Minibinder design against a Eubacteriales response regulator

The target was a response regulator from Eubacteriales: MVRIVIYGEHAEETDGLEMMLRAILTEKQRWPVIHTYIGNLENYLHFVRGNPYLIMLVSARGEKGAQIVQRIRENNPAASLIWLSDEKNALEFWKLHANAFGLFPPEREQLEEVLTDCLSRTERRR

The starting binder was: SEKDLIASLLRYFAGSPEFDRIVREFEEKGVDLENITEEEAESFLAQVFVRLPQSAIRFFLDLYNQ

This is the structural model for those sequences.
Amino acid sequence: MVRIVIYGEHAEETDGLEMMLRAILTEKQRWPVIHTYIGNLENYLHFVRGNPYLIMLVSARGEKGAQIVQRIRENNPAASLIWLSDEKNALEFWKLHANAFGLFPPEREQLEEVLTDCLSRTERRR
Amino acid sequence: SEKDLIASLLRYFAGSPEFDRIVREFEEKGVDLENITEEEAESFLAQVFVRLPQSAIRFFLDLYNQ
Repeated sequence: MVRIVIYGEHAEETDGLEMMLRAILTEKQRWPVIHTYIGNLENYLHFVRGNPYLIMLVSARGEKGAQIVQRIRENNPAASLIWLSDEKNALEFWKLHANAFGLFPPEREQLEEVLTDCLSRTERRR
Repeated sequence: SEKDLIASLLRYFAGSPEFDRIVREFEEKGVDLENITEEEAESFLAQVFVRLPQSAIRFFLDLYNQ
């Protein structure tokens, strides 16, 4: 079972990401459980806290985006984190030990590549 | 430091076609990768992290951060 937890600031962004994830995973014959949080960081943090088997997909840009990801990584240091953001956060990606970085909005092929890598790594840890 | 990270990337990925294309693009814009500014470094790292294979980036970062 693949459990993906999306954080975003706006429903139109997260809806598009969820649709793209379902299309990718269906093609790979995977059946995801997707949880989506829009703007409610505290509930997101409670949900993800301490579970190393999640895939965290975070759409967050700018300085606020970096602060959000820092909070998320503090609450869950182990689970895979895919961060979709702007160019200015590429250095913060490295500093915050996120697992994959992409520009928002992602191309489907890029999201597929980072998701496949995260799935591989999560399965090897089991 | 970001300069140290970029220097390591330049050594590790030299000869990779896609990486060499990124380097050429930045050098053609007048960027000196050995004396890169913070803003230039952000752009360069974004291109490297987005365009190179994710497995290669992950492997490199795992080694670099040990």

Nothing here was measured experimentally; all structures and binding effects are computational predictions.

1. E42P in binder helix 3, with S55A and R58W in helix 4, ranked about level with the starting design, which remained the incumbent. Neither sequence could be placed reliably on the target, so no contacts could be assigned to the new side chains.

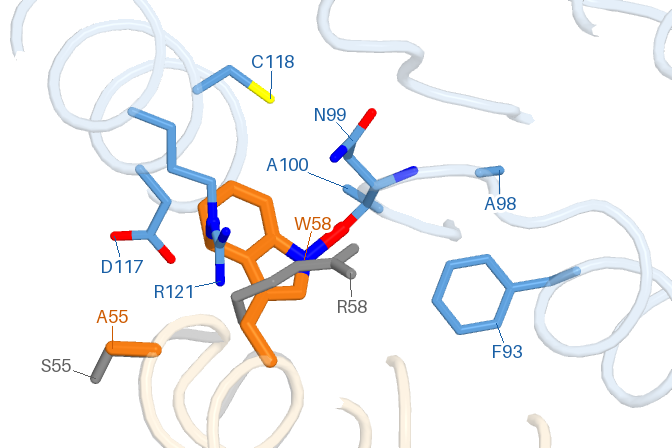
Binder changes R58W and S55A near target F93, N99 and D117, with old side chains gray, new ones orange and target residues blue. These views use one predicted model apiece and draw its polar contacts as dashes; a bond that most other predictions lack is treated as absent in the text.

2. A46K in helix 3, with S55H and L61Y in helix 4, scored below the incumbent. All three side chains grew, but the binding mode stayed uncertain and offered no explanation.

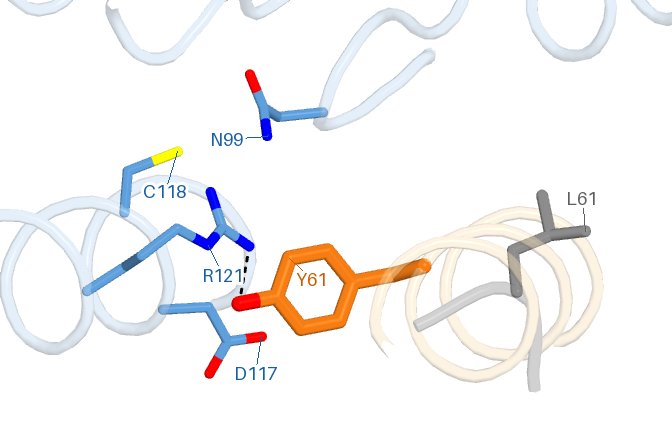
L61Y near target N99, D117 and R121, with the old binder laid onto the new pose.

3. S1T at the N-terminus, with R58V and L61V in helix 4, ranked worse. Beta-branched valines generally suit helices poorly, a possible cost, though there was no dependable complex to inspect.

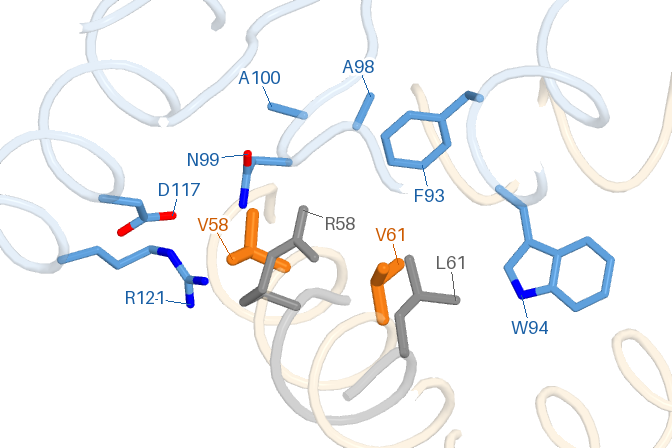
R58V and L61V near target F93, W94 and D117.

4. V50W in helix 3 and L52Y in the following loop were predicted to impair binding. Trading aliphatic side chains for large aromatics left the binder's placement unresolved.

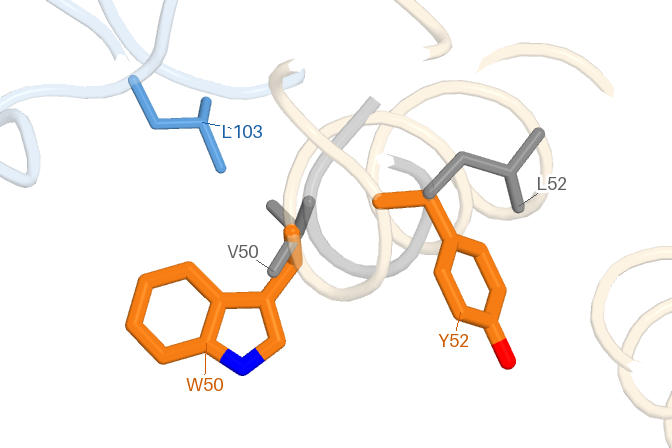
V50W and L52Y near target L103, with the old binder superimposed on the new pose.

5. A46K, this time paired with R58H, ranked below the incumbent. The pair effectively moved a positive charge from helix 4 to helix 3, without yielding a credible interface.

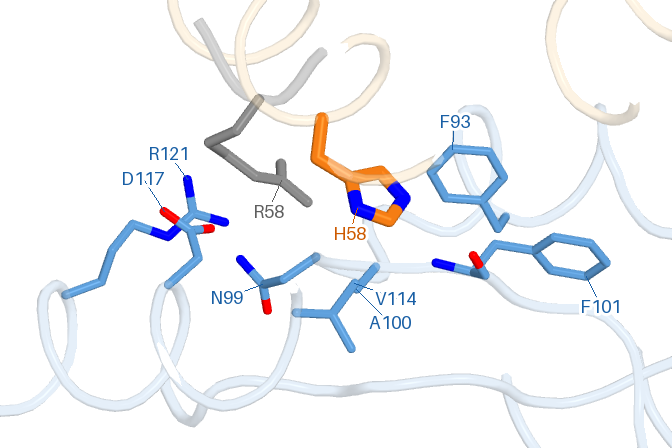
R58H near target F93, F101 and D117.

6. Q47E in helix 3 and N65S near the end of helix 4 were predicted to be harmful. One amide became an acid and the other a small alcohol; docking remained too uncertain to say which mattered.

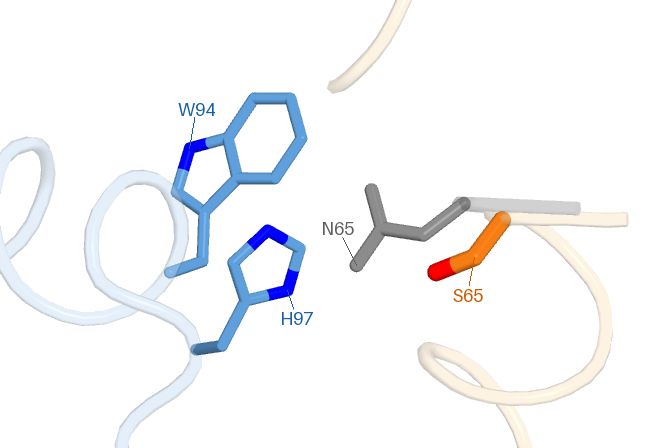
N65S near target W94 and H97.

7. S43Y and F49N in helix 3, combined with R58H, scored below the incumbent. Losing the phenylalanine may have removed useful hydrophobic surface, but no trustworthy contacts were available to check this.

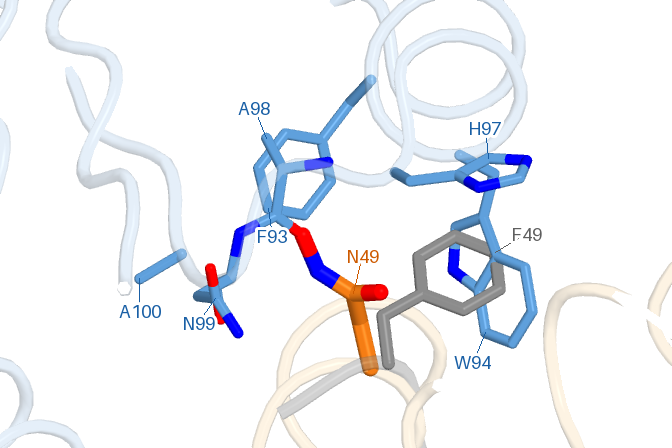
F49N near target F93, W94 and H97, with the old binder overlaid on the new pose.

8. E42N in helix 3 and N58 in place of arginine (R58N) in helix 4 ranked far better, and this mutant became the incumbent. The binder now adopted a well-defined position. Its N42 lay against target K88 and L91 and hydrogen-bonded to the backbone of A90 and L91, while its N58 hydrogen-bonded to target D117. A short, neutral amide can both donate and accept hydrogen bonds, which plausibly suited that backbone better than glutamate did. Neither change was tested alone.

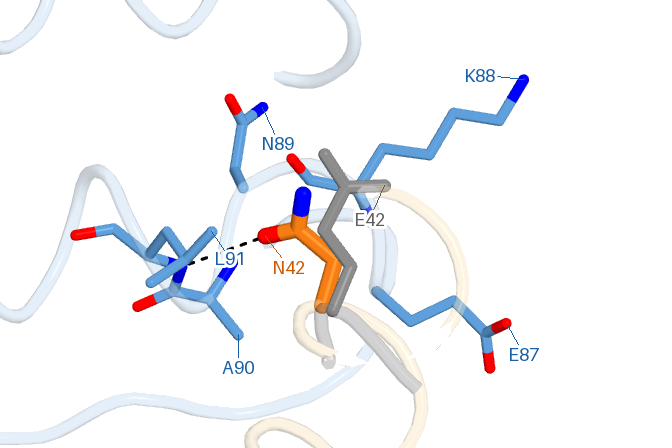
E42N near target K88, A90 and L91.

9. S43R in helix 3 and Y64W in helix 4 scored far below the new incumbent. Binder S43 had hydrogen-bonded to target E87, whereas arginine only grazed it despite the complementary charge. Binder W64 still rested on target W94, but the hydrogen bond from binder N65 to W94 disappeared. The lost polar contacts may explain the drop.

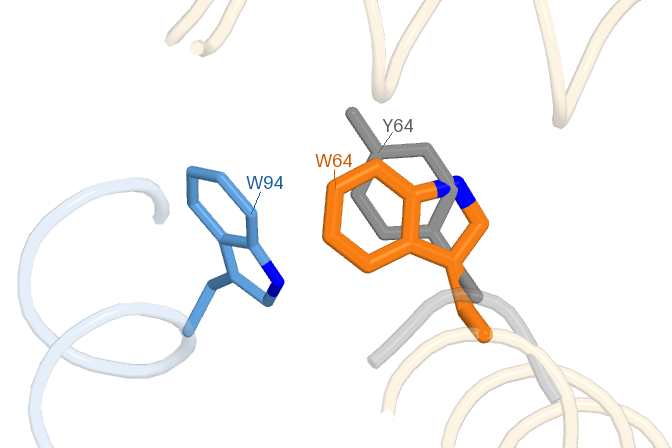
Y64W beside target W94.

10. S1F, A46S and the helix 4 change D62Y were predicted to impair binding severely. Binder position 1 went from brushing target W94 to leaning on L91, S46 kept alanine's contact with target E87, and Y62 lost aspartate's faint contact with target R121. Binder E2 shifted from target L91 to W94, which binder L61 also engaged more closely. Binder S43 lost its bond to E87 and V50 left target F101, suggesting a disturbed fit along helix 3.

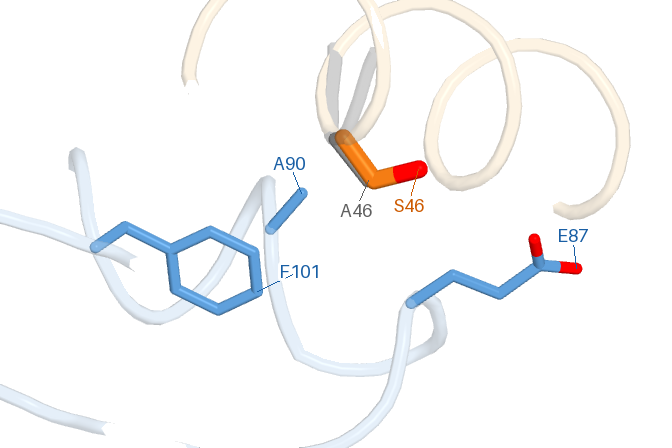
A46S near target E87, A90 and F101.

11. N42Q and S43E, with Q54N in helix 4, ranked far worse. The complex was no longer reliably defined. Binder Q54 had reached the backbone of target N99 and lain against A100, E113, V114 and D117. Altering both amides' lengths may have spoiled their hydrogen bonds, and binder E43 may have repelled target E87.

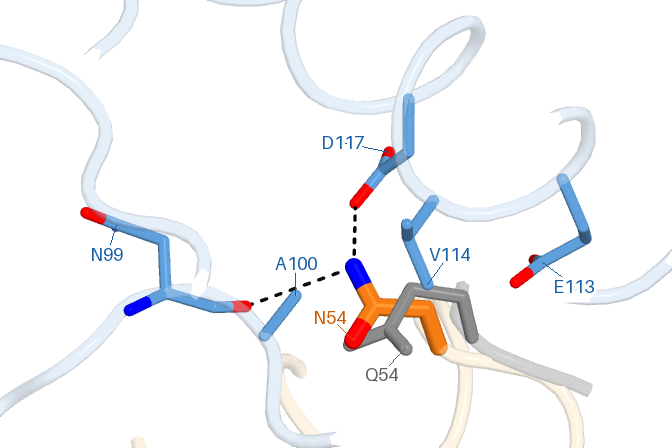
Q54N near target N99, E113 and D117.

12. E38V in helix 3, with N58K and L61M, was predicted to be very harmful. Binder position 38 still only skimmed target L91. Lysine lost asparagine's bond to target D117 and sat against target R121, probably an unfavorable meeting of positive charges. Methionine engaged target F93 and W94 more fully than leucine had, but binder V50 and Q54 lost contact with target F101 and A100, respectively.

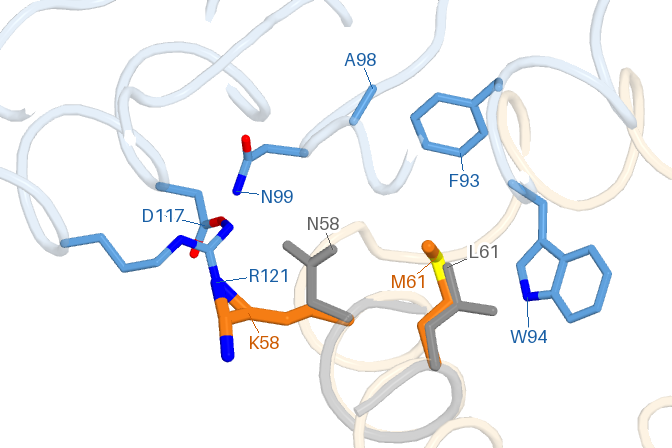
N58K and L61M near target F93, W94, D117 and R121.

13. With S1I and Q54Y, the mutant scored far below the incumbent. Isoleucine made firmer contact with target W94, and tyrosine kept glutamine's contacts while adding packing against target N99. However, binder N58 lost its hydrogen bond to target D117, perhaps because the bulky ring crowded that shared partner.

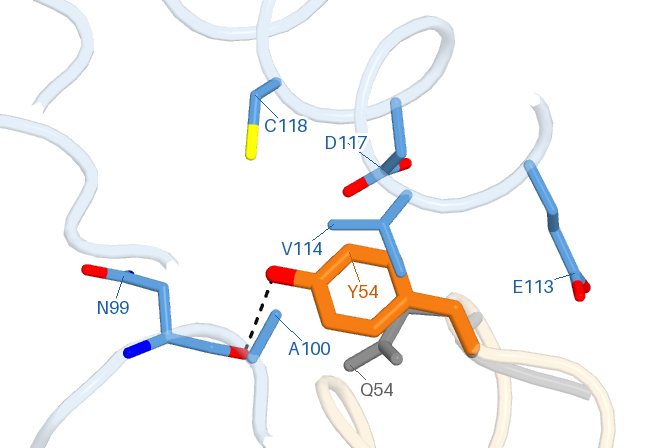
Q54Y near target N99, E113, V114 and D117.

14. N42K, Q47E and N58R together ranked far worse. No dependable binding mode survived. Lysine could not be expected to reproduce the backbone bonding of binder N42, and Q47E put an acid where glutamine had grazed target E87. Arginine's contribution could not be separated from these.

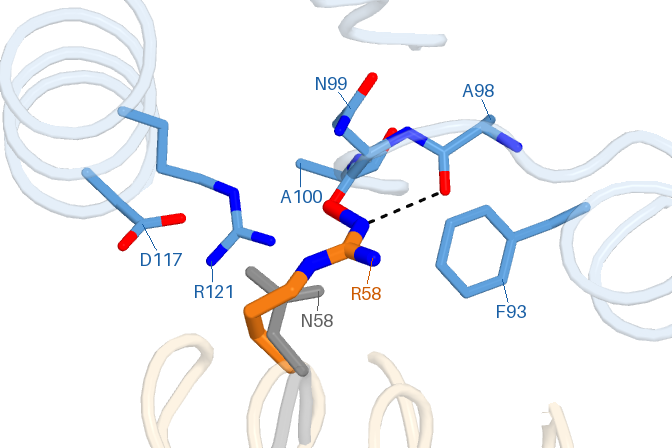
N58R near target N99, D117 and R121.

15. N42E and A46V were predicted to weaken binding greatly. The binder's placement again became uncertain. Restoring glutamate removed the amide that had bonded to the backbone of target A90 and L91, although valine might also have been too bulky where alanine had met target E87.

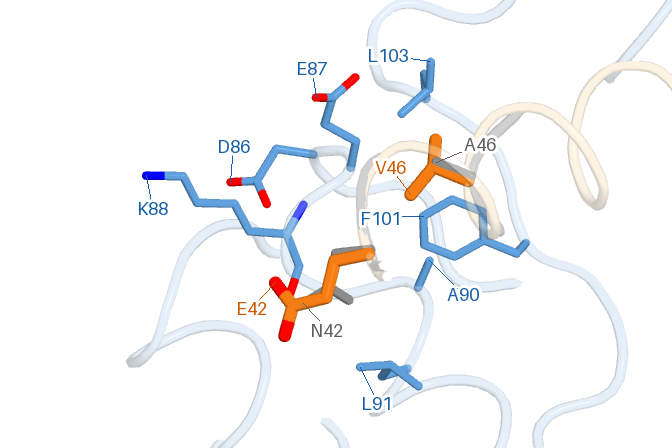
N42E and A46V near target E87, K88 and L91, with the mutant laid onto the earlier design's pose.

16. L61V, Y64F and N65M, all in helix 4, scored below the incumbent. All three new side chains touched target W94, as binder F49 and F60 now did, and methionine also reached target H97. The added hydrophobic contact may not have repaid the loss of the hydrogen bond between binder N65 and W94.

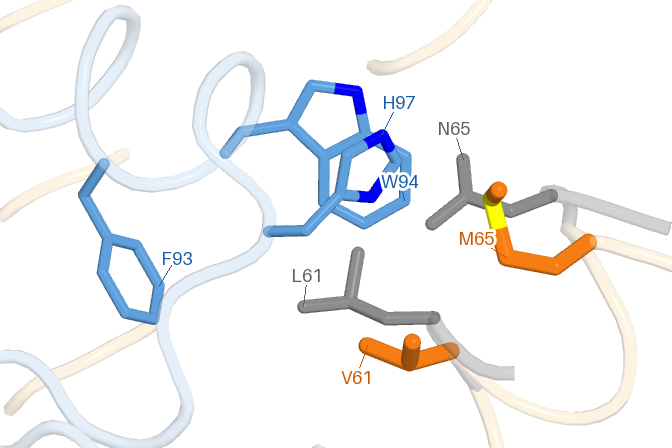
N65M and L61V near target F93, W94 and H97.

17. N42I and A46K, with P53H in the loop before helix 4, ranked far below the incumbent. The mutant had no reliable position on the target. Isoleucine lacks asparagine's side-chain hydrogen bonding, a plausible cause. Crowding by lysine near target E87, or losing the rigid proline that had brushed target E113, could also have contributed.

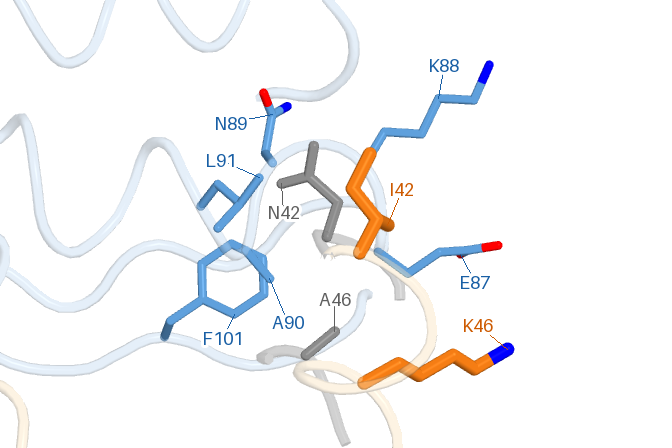
N42I and A46K near target E87, K88 and L91.

18. V50T, N58R and L61R were predicted to improve binding, and this mutant became the incumbent. Binder T50 kept valine's contact with target F101 and exchanged L103 for G102 and Q110. Binder R58 replaced the hydrogen bond to target D117 with a salt bridge, though it lay near the positive target residues R121 and R124. Where leucine had scarcely reached target F93 and W94, binder R61 lay against both and hydrogen-bonded to the backbone of target A98. Arginine's long aliphatic stem and polar tip plausibly suited this mixed surface. Binder F49 and F60 gained contact with W94, while binder N65 lost its bond to W94 and Q54 lost its N99 bond and A100 contact on the target. No single change could be credited.

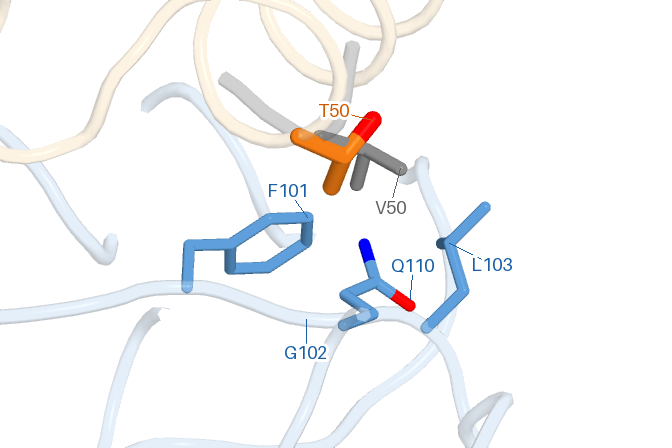
V50T near target F101, G102, L103 and Q110.

19. E39Y and L45W in helix 3, with Y64I, ranked far worse than this incumbent. Binder position 39 made no lasting target contact either way. Binder W45 added target A90 to leucine's contact with L91, I64 stayed on target W94, and binder R61 gained target H97. Yet binder N42 lost its bond to the L91 backbone and S43 its bond to target E87, suggesting that the large indole displaced its polar neighbors.

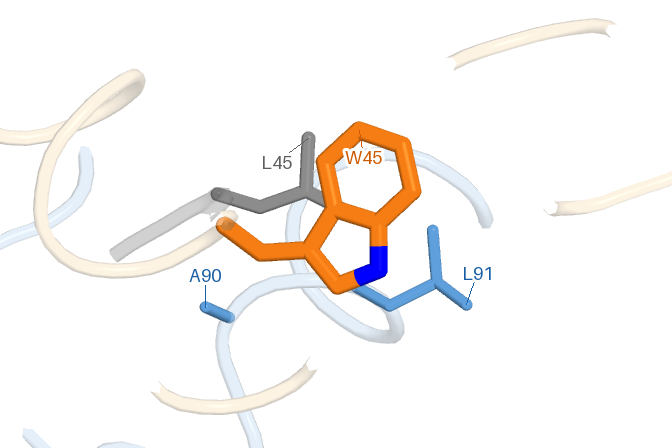
L45W beside target A90 and L91.

The best design overall was mutant 18. It ranked far better than the start, had a confidently predicted interface, and differed by E42N, V50T and L61R, position 58 having returned to arginine.

Its sequence was: SEKDLIASLLRYFAGSPEFDRIVREFEEKGVDLENITEEEANSFLAQVFTRLPQSAIRFFRDLYNQ

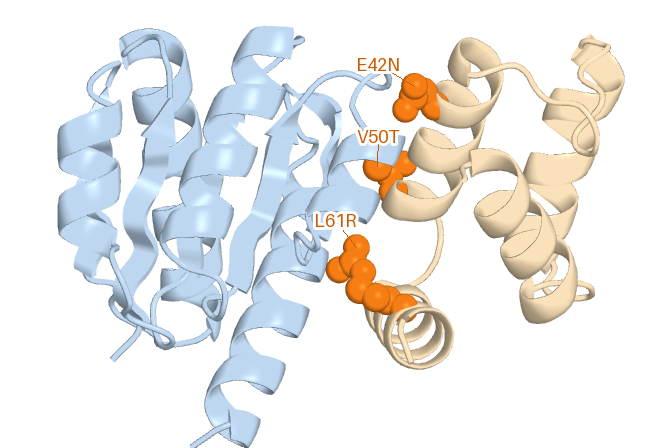
The final complex, with the target pale blue, the binder pale orange and side chains that differ from the start as orange spheres.

The predictions favored compact side chains on binder helix 3 facing target E87 to L91: asparagine at 42 to bond with the backbone (K88 and L91 in the final model), serine at 43 to bond with E87, and alanine at 46, with L45 resting on L91. Target W94 was surrounded by binder L5, F49, F60, R61 and Y64, suggesting a need for hydrophobic surface there, with R61 also reaching the target backbone. The favored design placed threonine at 50 against target F101, glutamine at 54 along target E113 to D117, and a partner for D117 at 58, where asparagine and arginine both served.

The predictions disfavored mutants that replaced binder N42 or S43, put large aromatics at 45 or 54, or placed lysine at 58. Extra packing generally did not compensate when hydrogen bonds to target E87, L91 or D117 were lost. Because changes always came in groups, these preferences for individual positions remain inferences.